Engineer: The target is a pathogenicity island protein, or possibly one domain of it.

Target sequence: MHYNPKVINSKIKAMRSQIESLYHLNMNHVITNDNDMLVSVSYPLDKLVLYIIEEKDKLEYYMKTAQDRLNLFKNIIKNYSENEQQDVMRYMLSSGKVKNEGVIERLKVDIYKVESRKRQERQNQREELHRIEFNKHLEQVKKELS

Starting binder: SSLADRLLDLAEFLATFNSDNDDDEAEAAYEAFKEALEEADGDEERMVEIAEEFLEKYGGGSFALRLLQDIVAD

A model of the two together, with the target as the first chain:
Amino acid sequence: MHYNPKVINSKIKAMRSQIESLYHLNMNHVITNDNDMLVSVSYPLDKLVLYIIEEKDKLEYYMKTAQDRLNLFKNIIKNYSENEQQDVMRYMLSSGKVKNEGVIERLKVDIYKVESRKRQERQNQREELHRIEFNKHLEQVKKELS
Amino acid sequence: SSLADRLLDLAEFLATFNSDNDDDEAEAAYEAFKEALEEADGDEERMVEIAEEFLEKYGGGSFALRLLQDIVAD
Repeated sequence: MHYNPKVINSKIKAMRSQIESLYHLNMNHVITNDNDMLVSVSYPLDKLVLYIIEEKDKLEYYMKTAQDRLNLFKNIIKNYSENEQQDVMRYMLSSGKVKNEGVIERLKVDIYKVESRKRQERQNQREELHRIEFNKHLEQVKKELS
Repeated sequence: SSLADRLLDLAEFLATFNSDNDDDEAEAAYEAFKEALEEADGDEERMVEIAEEFLEKYGGGSFALRLLQDIVAD
């Protein structure tokens, strides 16, 4: 799931592997024409470089947001007992195969509560930004009418 | 091997879980840990000793060692 360190690591490894393959992309081919001359064919390097930069930016954004999710997960289970924390970690490591159902249901409820708060906070921020933009517009209109 | 794969999976899981605090030293230690497991492949007692040493330093204490015991018990 989004909070499982095993899933996070797997996706980071996949994204890194994709970027590495771009560095090893062989855009130059050596071919022989009818006169036994070597001819090189190349791909536009500037477009490849821009694409690599974009993929690196995507990886950096995922790593930053994944760290935030891991920190939030740690804070959720911080007050669980040591045995409950271990049950959660066994569940995550086993990809759901080993579970204490009571502990895992508590975890799901606690994650839902946190995600609901985050959705409300984002909505409040959007409403505040709309209020700020509206007030800027009003101030501009006042200046133009004076 | 299956044991080596499980030990690497545990180490990667814990490294990802604890990643916010550390880094260049831990990454180098992890790569050394991988090489040591490959060298010791087939010697299960040696592999467990290598994993215990790595996890004690980088894996988050007694929690990591209890997860190791679960893997060894399988």

Every structure and binding effect here is computed, not measured.

What does the binder mutation D70->E do?

Analyst: It is predicted to be tolerated, with essentially no change. In binder helix 4, D70 forms a salt bridge with target R90. The longer glutamate keeps it and adds a hydrogen bond to target Q86, without apparent benefit. The starting binder remains the working design.

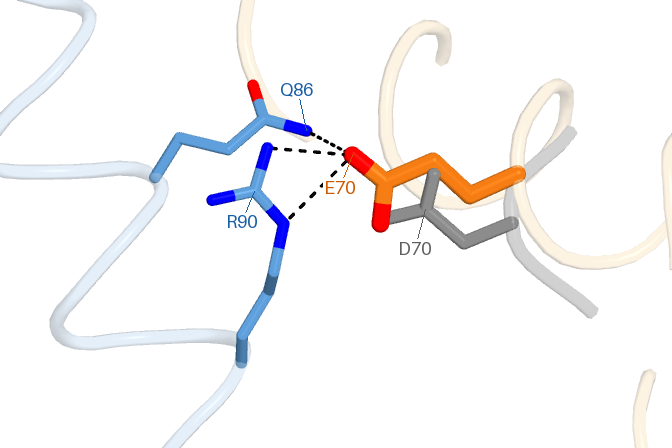
D70->E beside Q86 and R90, with the old side chain gray, the new one orange and target residues blue. Here and below, any dashes link polar atoms that lie close in one sampled model; the text counts only contacts that most of the models share.

Engineer: What about D20->P?

Analyst: It is predicted to boost binding. This loop position gives up a salt bridge to target K74, and the proline rests against target Q67 and L70. Binder N18 gains a backbone hydrogen bond to K74. The ring may help by covering nonpolar surface and stiffening the loop. This becomes the working design.

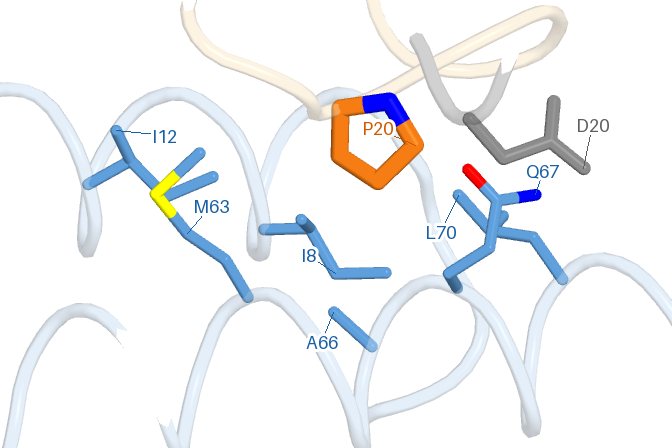
D20->P near target A66, Q67 and L70, with the old binder overlaid on the new pose.

Engineer: And D22->F/S62->K?

Analyst: The pair is predicted to be advantageous and is carried forward. Neither loop position had a steady target contact. Now K62 forms a salt bridge with target E82 and a hydrogen bond with Q85, while F22 only grazes target R16. Binder E27 also pairs with R16, though the hydrogen bonds from binder T16 and N18 disappear. The credit can't be split between the mutations.

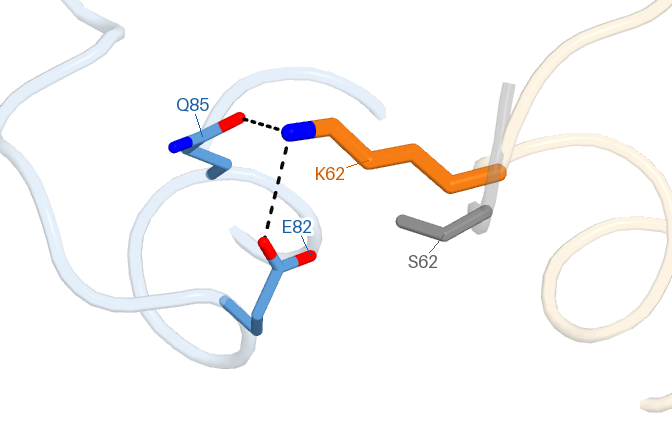
S62->K with target E82 and Q85.

Engineer: How does F13->M fare?

Analyst: It is predicted to diminish binding sharply, leaving no reliable bound arrangement. F13, in binder helix 1, lies against target P5, M89, M92 and L93. Methionine is also hydrophobic, but a flexible chain may fill this patch less well than a flat ring. F13 stays.

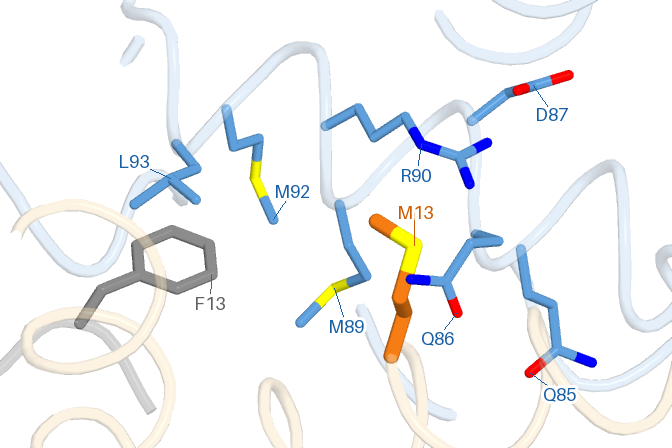
F13->M overlaid on the earlier pose, near target M89, M92 and L93.

Engineer: And F13->V?

Analyst: This is predicted to be very damaging too, and the binder's placement is again uncertain. Short, branched valine probably cannot span the nonpolar surface that phenylalanine covers.

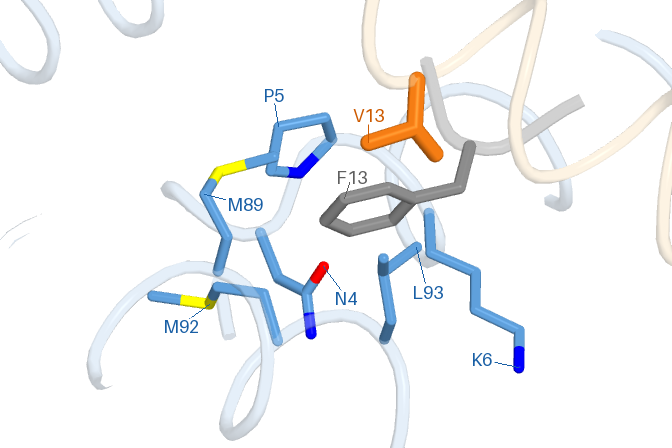
F13->V with target P5, M89, M92 and L93.

Engineer: What happens with F13->M/F17->M?

Analyst: The combination is predicted to diminish binding greatly, with no dependable pose. F17, a helical turn beyond F13, normally nestles among target P5, F73, K74 and M89, with a backbone hydrogen bond to K74. Since F13->M is so harmful alone, this says little about position 17.

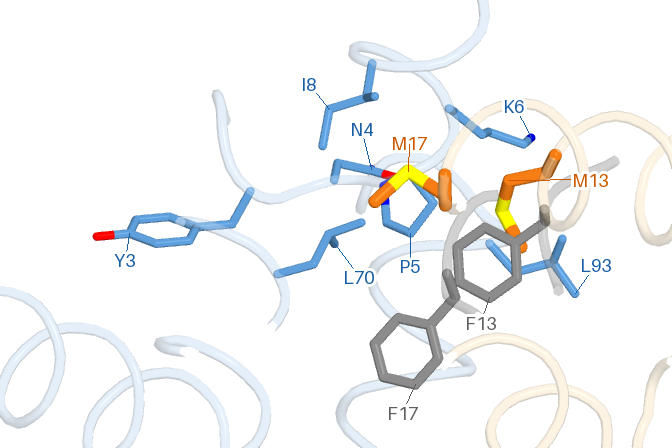
F13->M/F17->M overlaid on the earlier pose, near target P5, K6, L70 and L93.

Engineer: What of D9->E/F22->Y/F63->Y?

Analyst: They are predicted to be severely damaging, and no trustworthy complex emerges. D9 in helix 1 and F22 only skim the target, whereas F63 in helix 4 leans on target Q85 and M89. A hydroxyl there might be awkward to bury, but any of these mutations could be responsible.

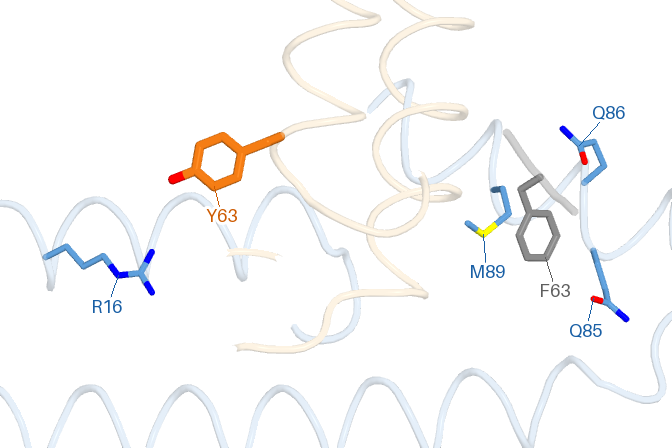
F63->Y overlaid on the earlier pose, near target Q85, Q86 and M89.

Engineer: What does N21->D do?

Analyst: It is predicted to diminish binding. In the loop, N21 touches target M63, while aspartate makes no lasting contact. Binder L67 gains contact with target M89, but that apparently doesn't compensate. The working design is unchanged.

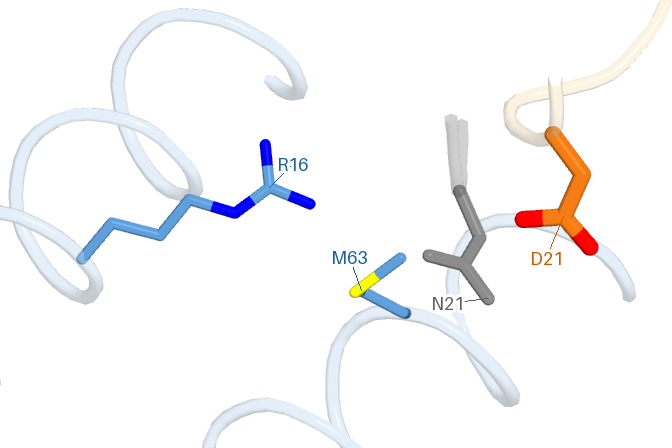
N21->D with target R16 and M63.

Engineer: How about F13->V/F17->N/L67->M?

Analyst: This mutant is predicted to be highly damaging and has no convincing pose. It removes both helix 1 rings, puts a polar amide in a largely nonpolar site, and replaces the helix 4 leucine lying against target R90. F13->V alone could account for the result.

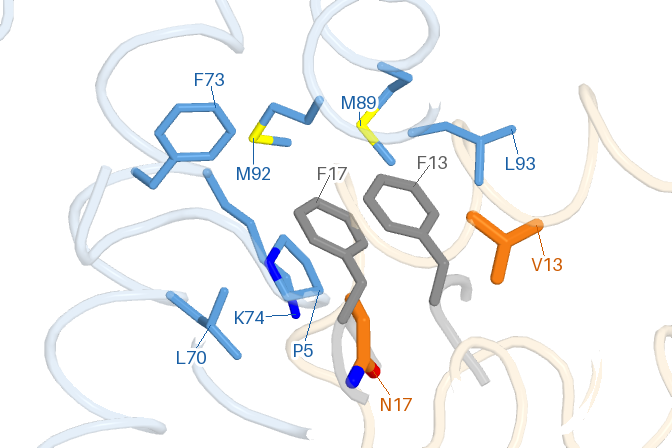
F13->V/F17->N overlaid on the earlier pose, near target P5, F73, M89 and L93.

Engineer: And F17->L/N18->D/P20->Q?

Analyst: These are predicted to diminish binding steeply, with no settled placement. N18 only brushes target Q67 and K74, so the likelier causes are losing the F17 ring and the proline that fits against target A66, Q67 and L70. That is an inference, as they change together.

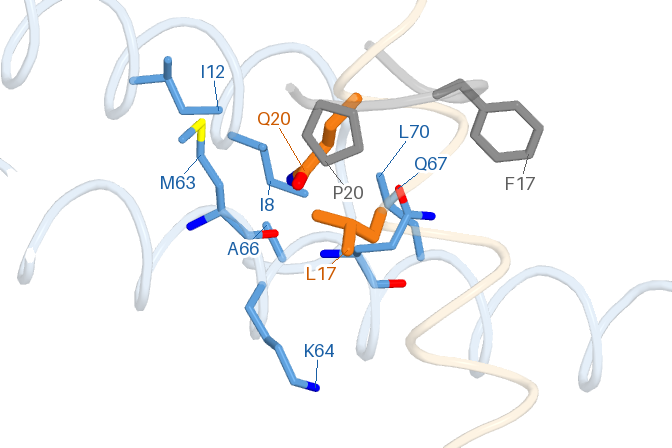
F17->L/P20->Q overlaid on the earlier pose, near target A66, Q67 and L70.

Engineer: What comes of F17->M/P20->K/D70->E?

Analyst: The set is predicted to be strongly damaging. M17 keeps the phenylalanine's partners, and E70 again reaches target Q86 and R90. K20, however, loses the proline's contacts, and binder N21 and F63 let go of target M63 and M89, respectively. D70->E was neutral earlier, so suspicion falls on the other mutations.

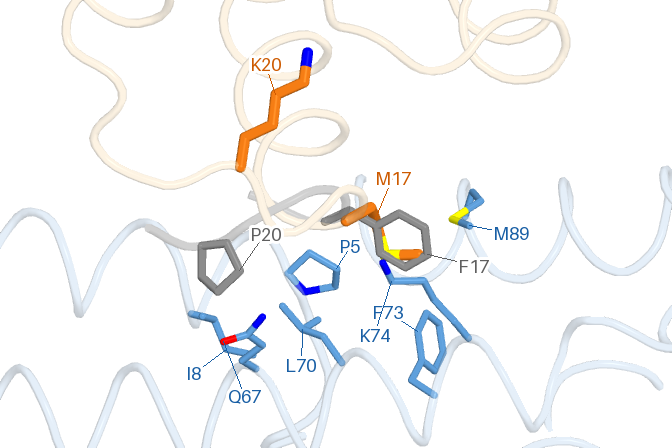
F17->M/P20->K with target P5, Q67, L70, F73 and K74.

Engineer: What about T16->V/N21->D/D24->L?

Analyst: Together they are predicted to boost binding, giving a new working design. In helix 1, V16 meets target P5, I8 and N9 as threonine did, and swapping a hydroxyl for a methyl plausibly suits that partly nonpolar spot. L24, in the loop, stays clear of the target, like the aspartate before it. Binder D23 takes over from E27 in pairing with target R16. D21 keeps the M63 contact this time, so its effect seems to depend on context. No single mutation can be credited.

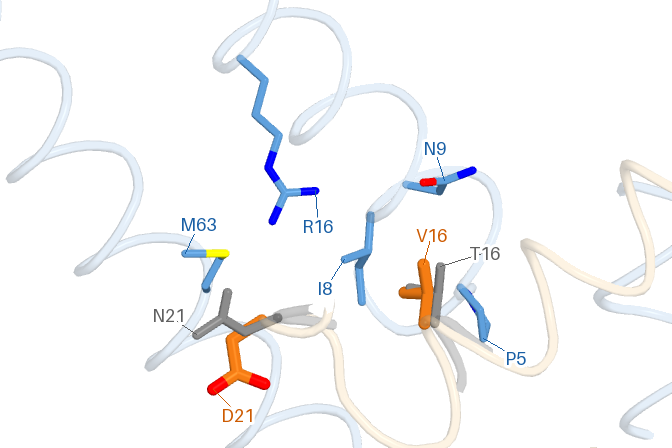
T16->V/N21->D with target P5, I8, N9, R16 and M63.

Engineer: And A15->M/Y30->F?

Analyst: The pair is predicted to diminish binding and is dropped. These positions, in helices 1 and 2, have no steady target contact before or after, so any effect is probably indirect. Binder D9 gains a salt bridge to target K6, but V16, P20 and D21 slip off target I8, A66 and M63, respectively.

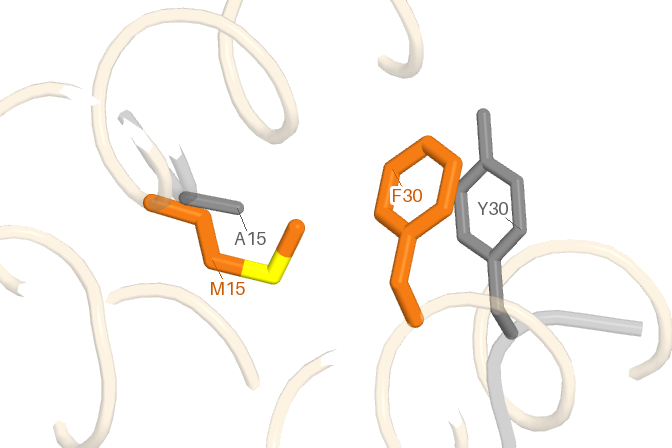
A15->M/Y30->F, with no target residue close enough to be drawn.

Engineer: How does F13->M/F63->L do?

Analyst: It is predicted to be damaging, though less drastically than F13->M was on the earlier design. Both replacements keep their predecessors' partners, and binder R66 gains a salt bridge to target E82. Yet the contacts with target I8, A66 and M63 vanish here too, perhaps because smaller side chains seat the binder differently. Both phenylalanines stay.

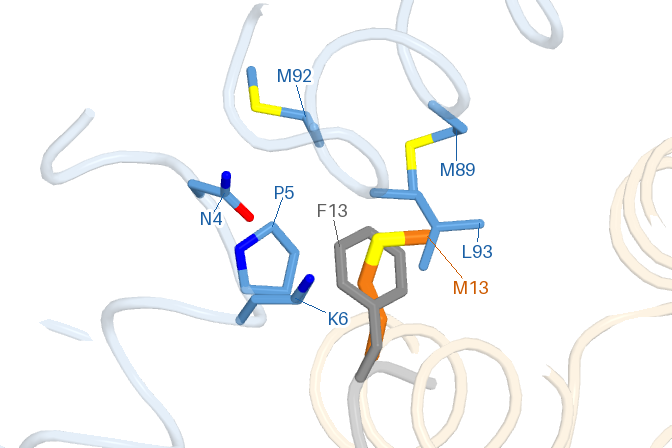
F13->M with target P5, K6, M89, M92 and L93.

Engineer: What about F17->M alone?

Analyst: It is predicted to diminish binding greatly. Methionine still touches target P5, F73, K74 and M89 and keeps the backbone hydrogen bond, so the contacts don't explain the drop. The aromatic ring probably fits this site more snugly, especially beside F73.

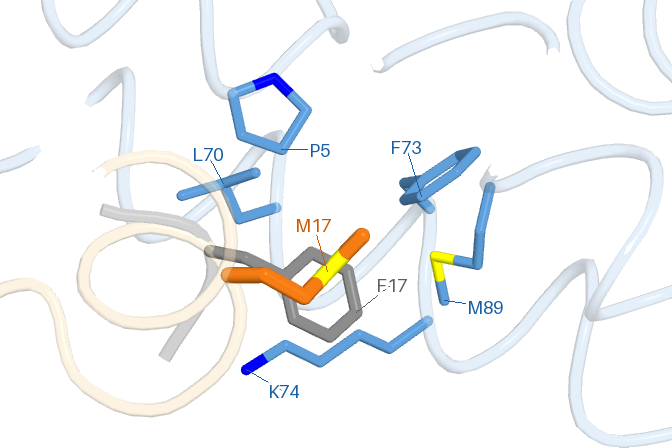
F17->M with target P5, F73, K74 and M89.

Engineer: And F13->M/F17->M/F63->L?

Analyst: This is predicted to be heavily damaging. The replacements keep their target neighbors, but binder E25 loses its salt bridge to target K13, and binder K62 its hydrogen bond to Q85. New polar contacts from binder R66 bring no rescue, which fits the cost of F17->M alone.

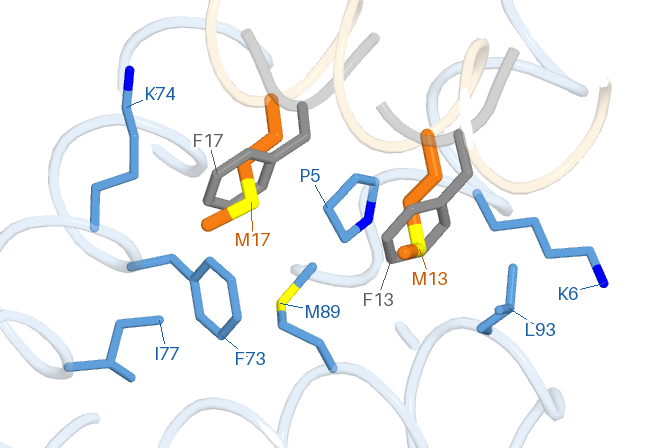
F13->M/F17->M with target P5, F73, K74, M89 and L93.

Engineer: What does A4->L/F13->M/F17->M give?

Analyst: It is predicted to diminish binding sharply. Position 4 in helix 1 stays away from the target with either residue. M13 loses target M89, M17 retains only its backbone bond at K74 while still touching P5, F73 and M89, and binder P20 leaves target A66 and L70. The missing rings are the likely cause.

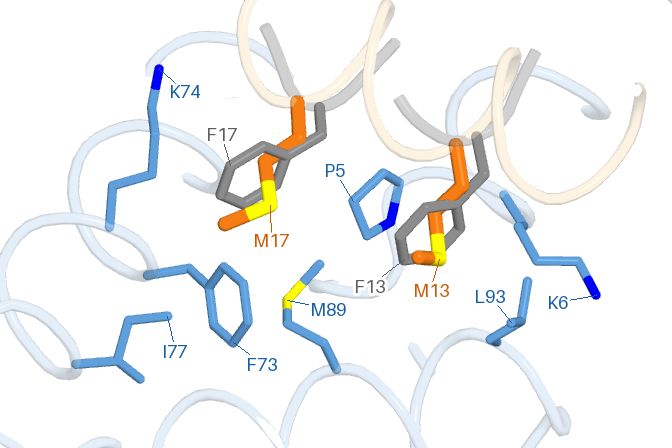
F13->M/F17->M with target P5, K6, F73, M89 and L93.

Engineer: How about E12->S/F63->D?

Analyst: The pair is predicted to be very damaging. E12, in helix 1, hydrogen-bonds to target N9 and pairs with K13, whereas serine scarcely reaches N9. D63 hydrogen-bonds to target Q86 and still touches M89, but replaces a broad nonpolar face with a charge beside that methionine. Either change could be costly.

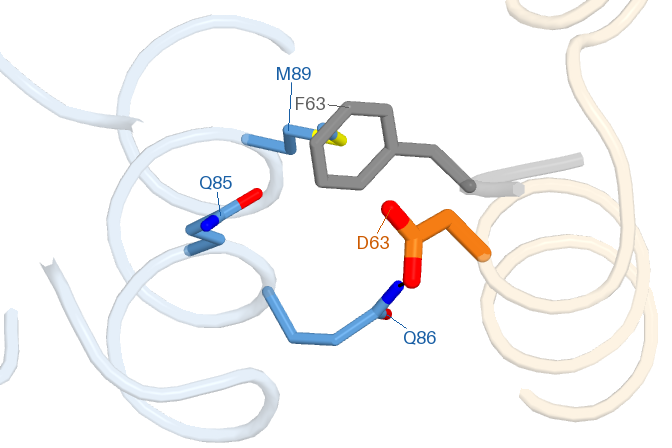
F63->D with target Q85, Q86 and M89.

Engineer: And D9->I/P20->I/D23->E?

Analyst: These are predicted to diminish binding greatly. I9 gains contact with target K6, and I20 keeps the proline's partners while adding target M63. However, E23 loses the salt bridge to target R16, and binder E25 and D21 release target K13 and M63. Without proline the loop may shift, though the longer acid at 23 could also be responsible. The working design stands.

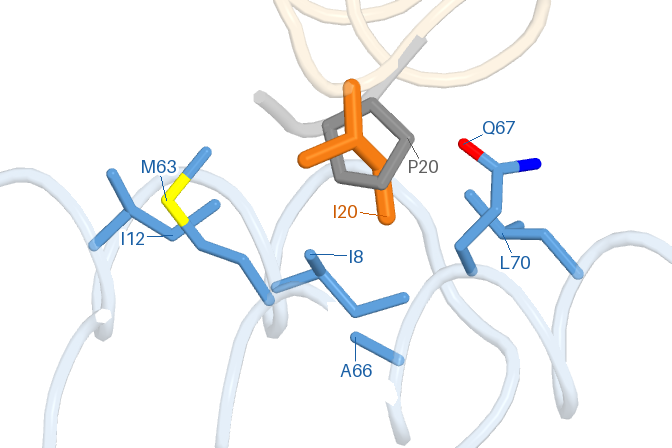
P20->I with target M63, A66, Q67 and L70.

Engineer: Which design comes out best overall?

Analyst: The one carrying T16->V/D20->P/N21->D/D22->F/D24->L/S62->K. It is predicted to bind far better than the start, with a confidently modelled interface.

Final binder: SSLADRLLDLAEFLAVFNSPDFDLEAEAAYEAFKEALEEADGDEERMVEIAEEFLEKYGGGKFALRLLQDIVAD

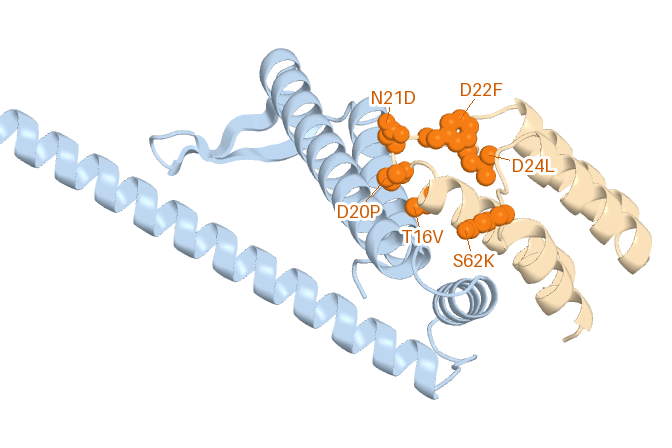
The final complex, with the target pale blue, the binder pale orange and the changed side chains as orange spheres.

Engineer: What does this target want from a binder?

Analyst: The predictions favor phenylalanines at binder positions 13 and 17, covering the target surface formed by P5, F73, M89, M92 and L93. Binder V16, F63 and L67 extend that nonpolar contact, although their individual contributions aren't isolated. In the loop, they favor proline at 20, against target A66, Q67 and L70.

Around this core, the favored design sets acids opposite the target's basic residues: binder E12 and E25 at K13, D23 at R16, and D70 at R90, where glutamate does about as well. Binder K62 offers a hydrogen bond to target Q85.

The predictions argue against replacing either central ring, even with a hydrophobic residue that touches the same neighbors. Every mutant that replaces P20 or F63 also fares worse, though always alongside other mutations. Avoid trading these well-fitted side chains for extra contacts, which repeatedly fail to improve predicted binding.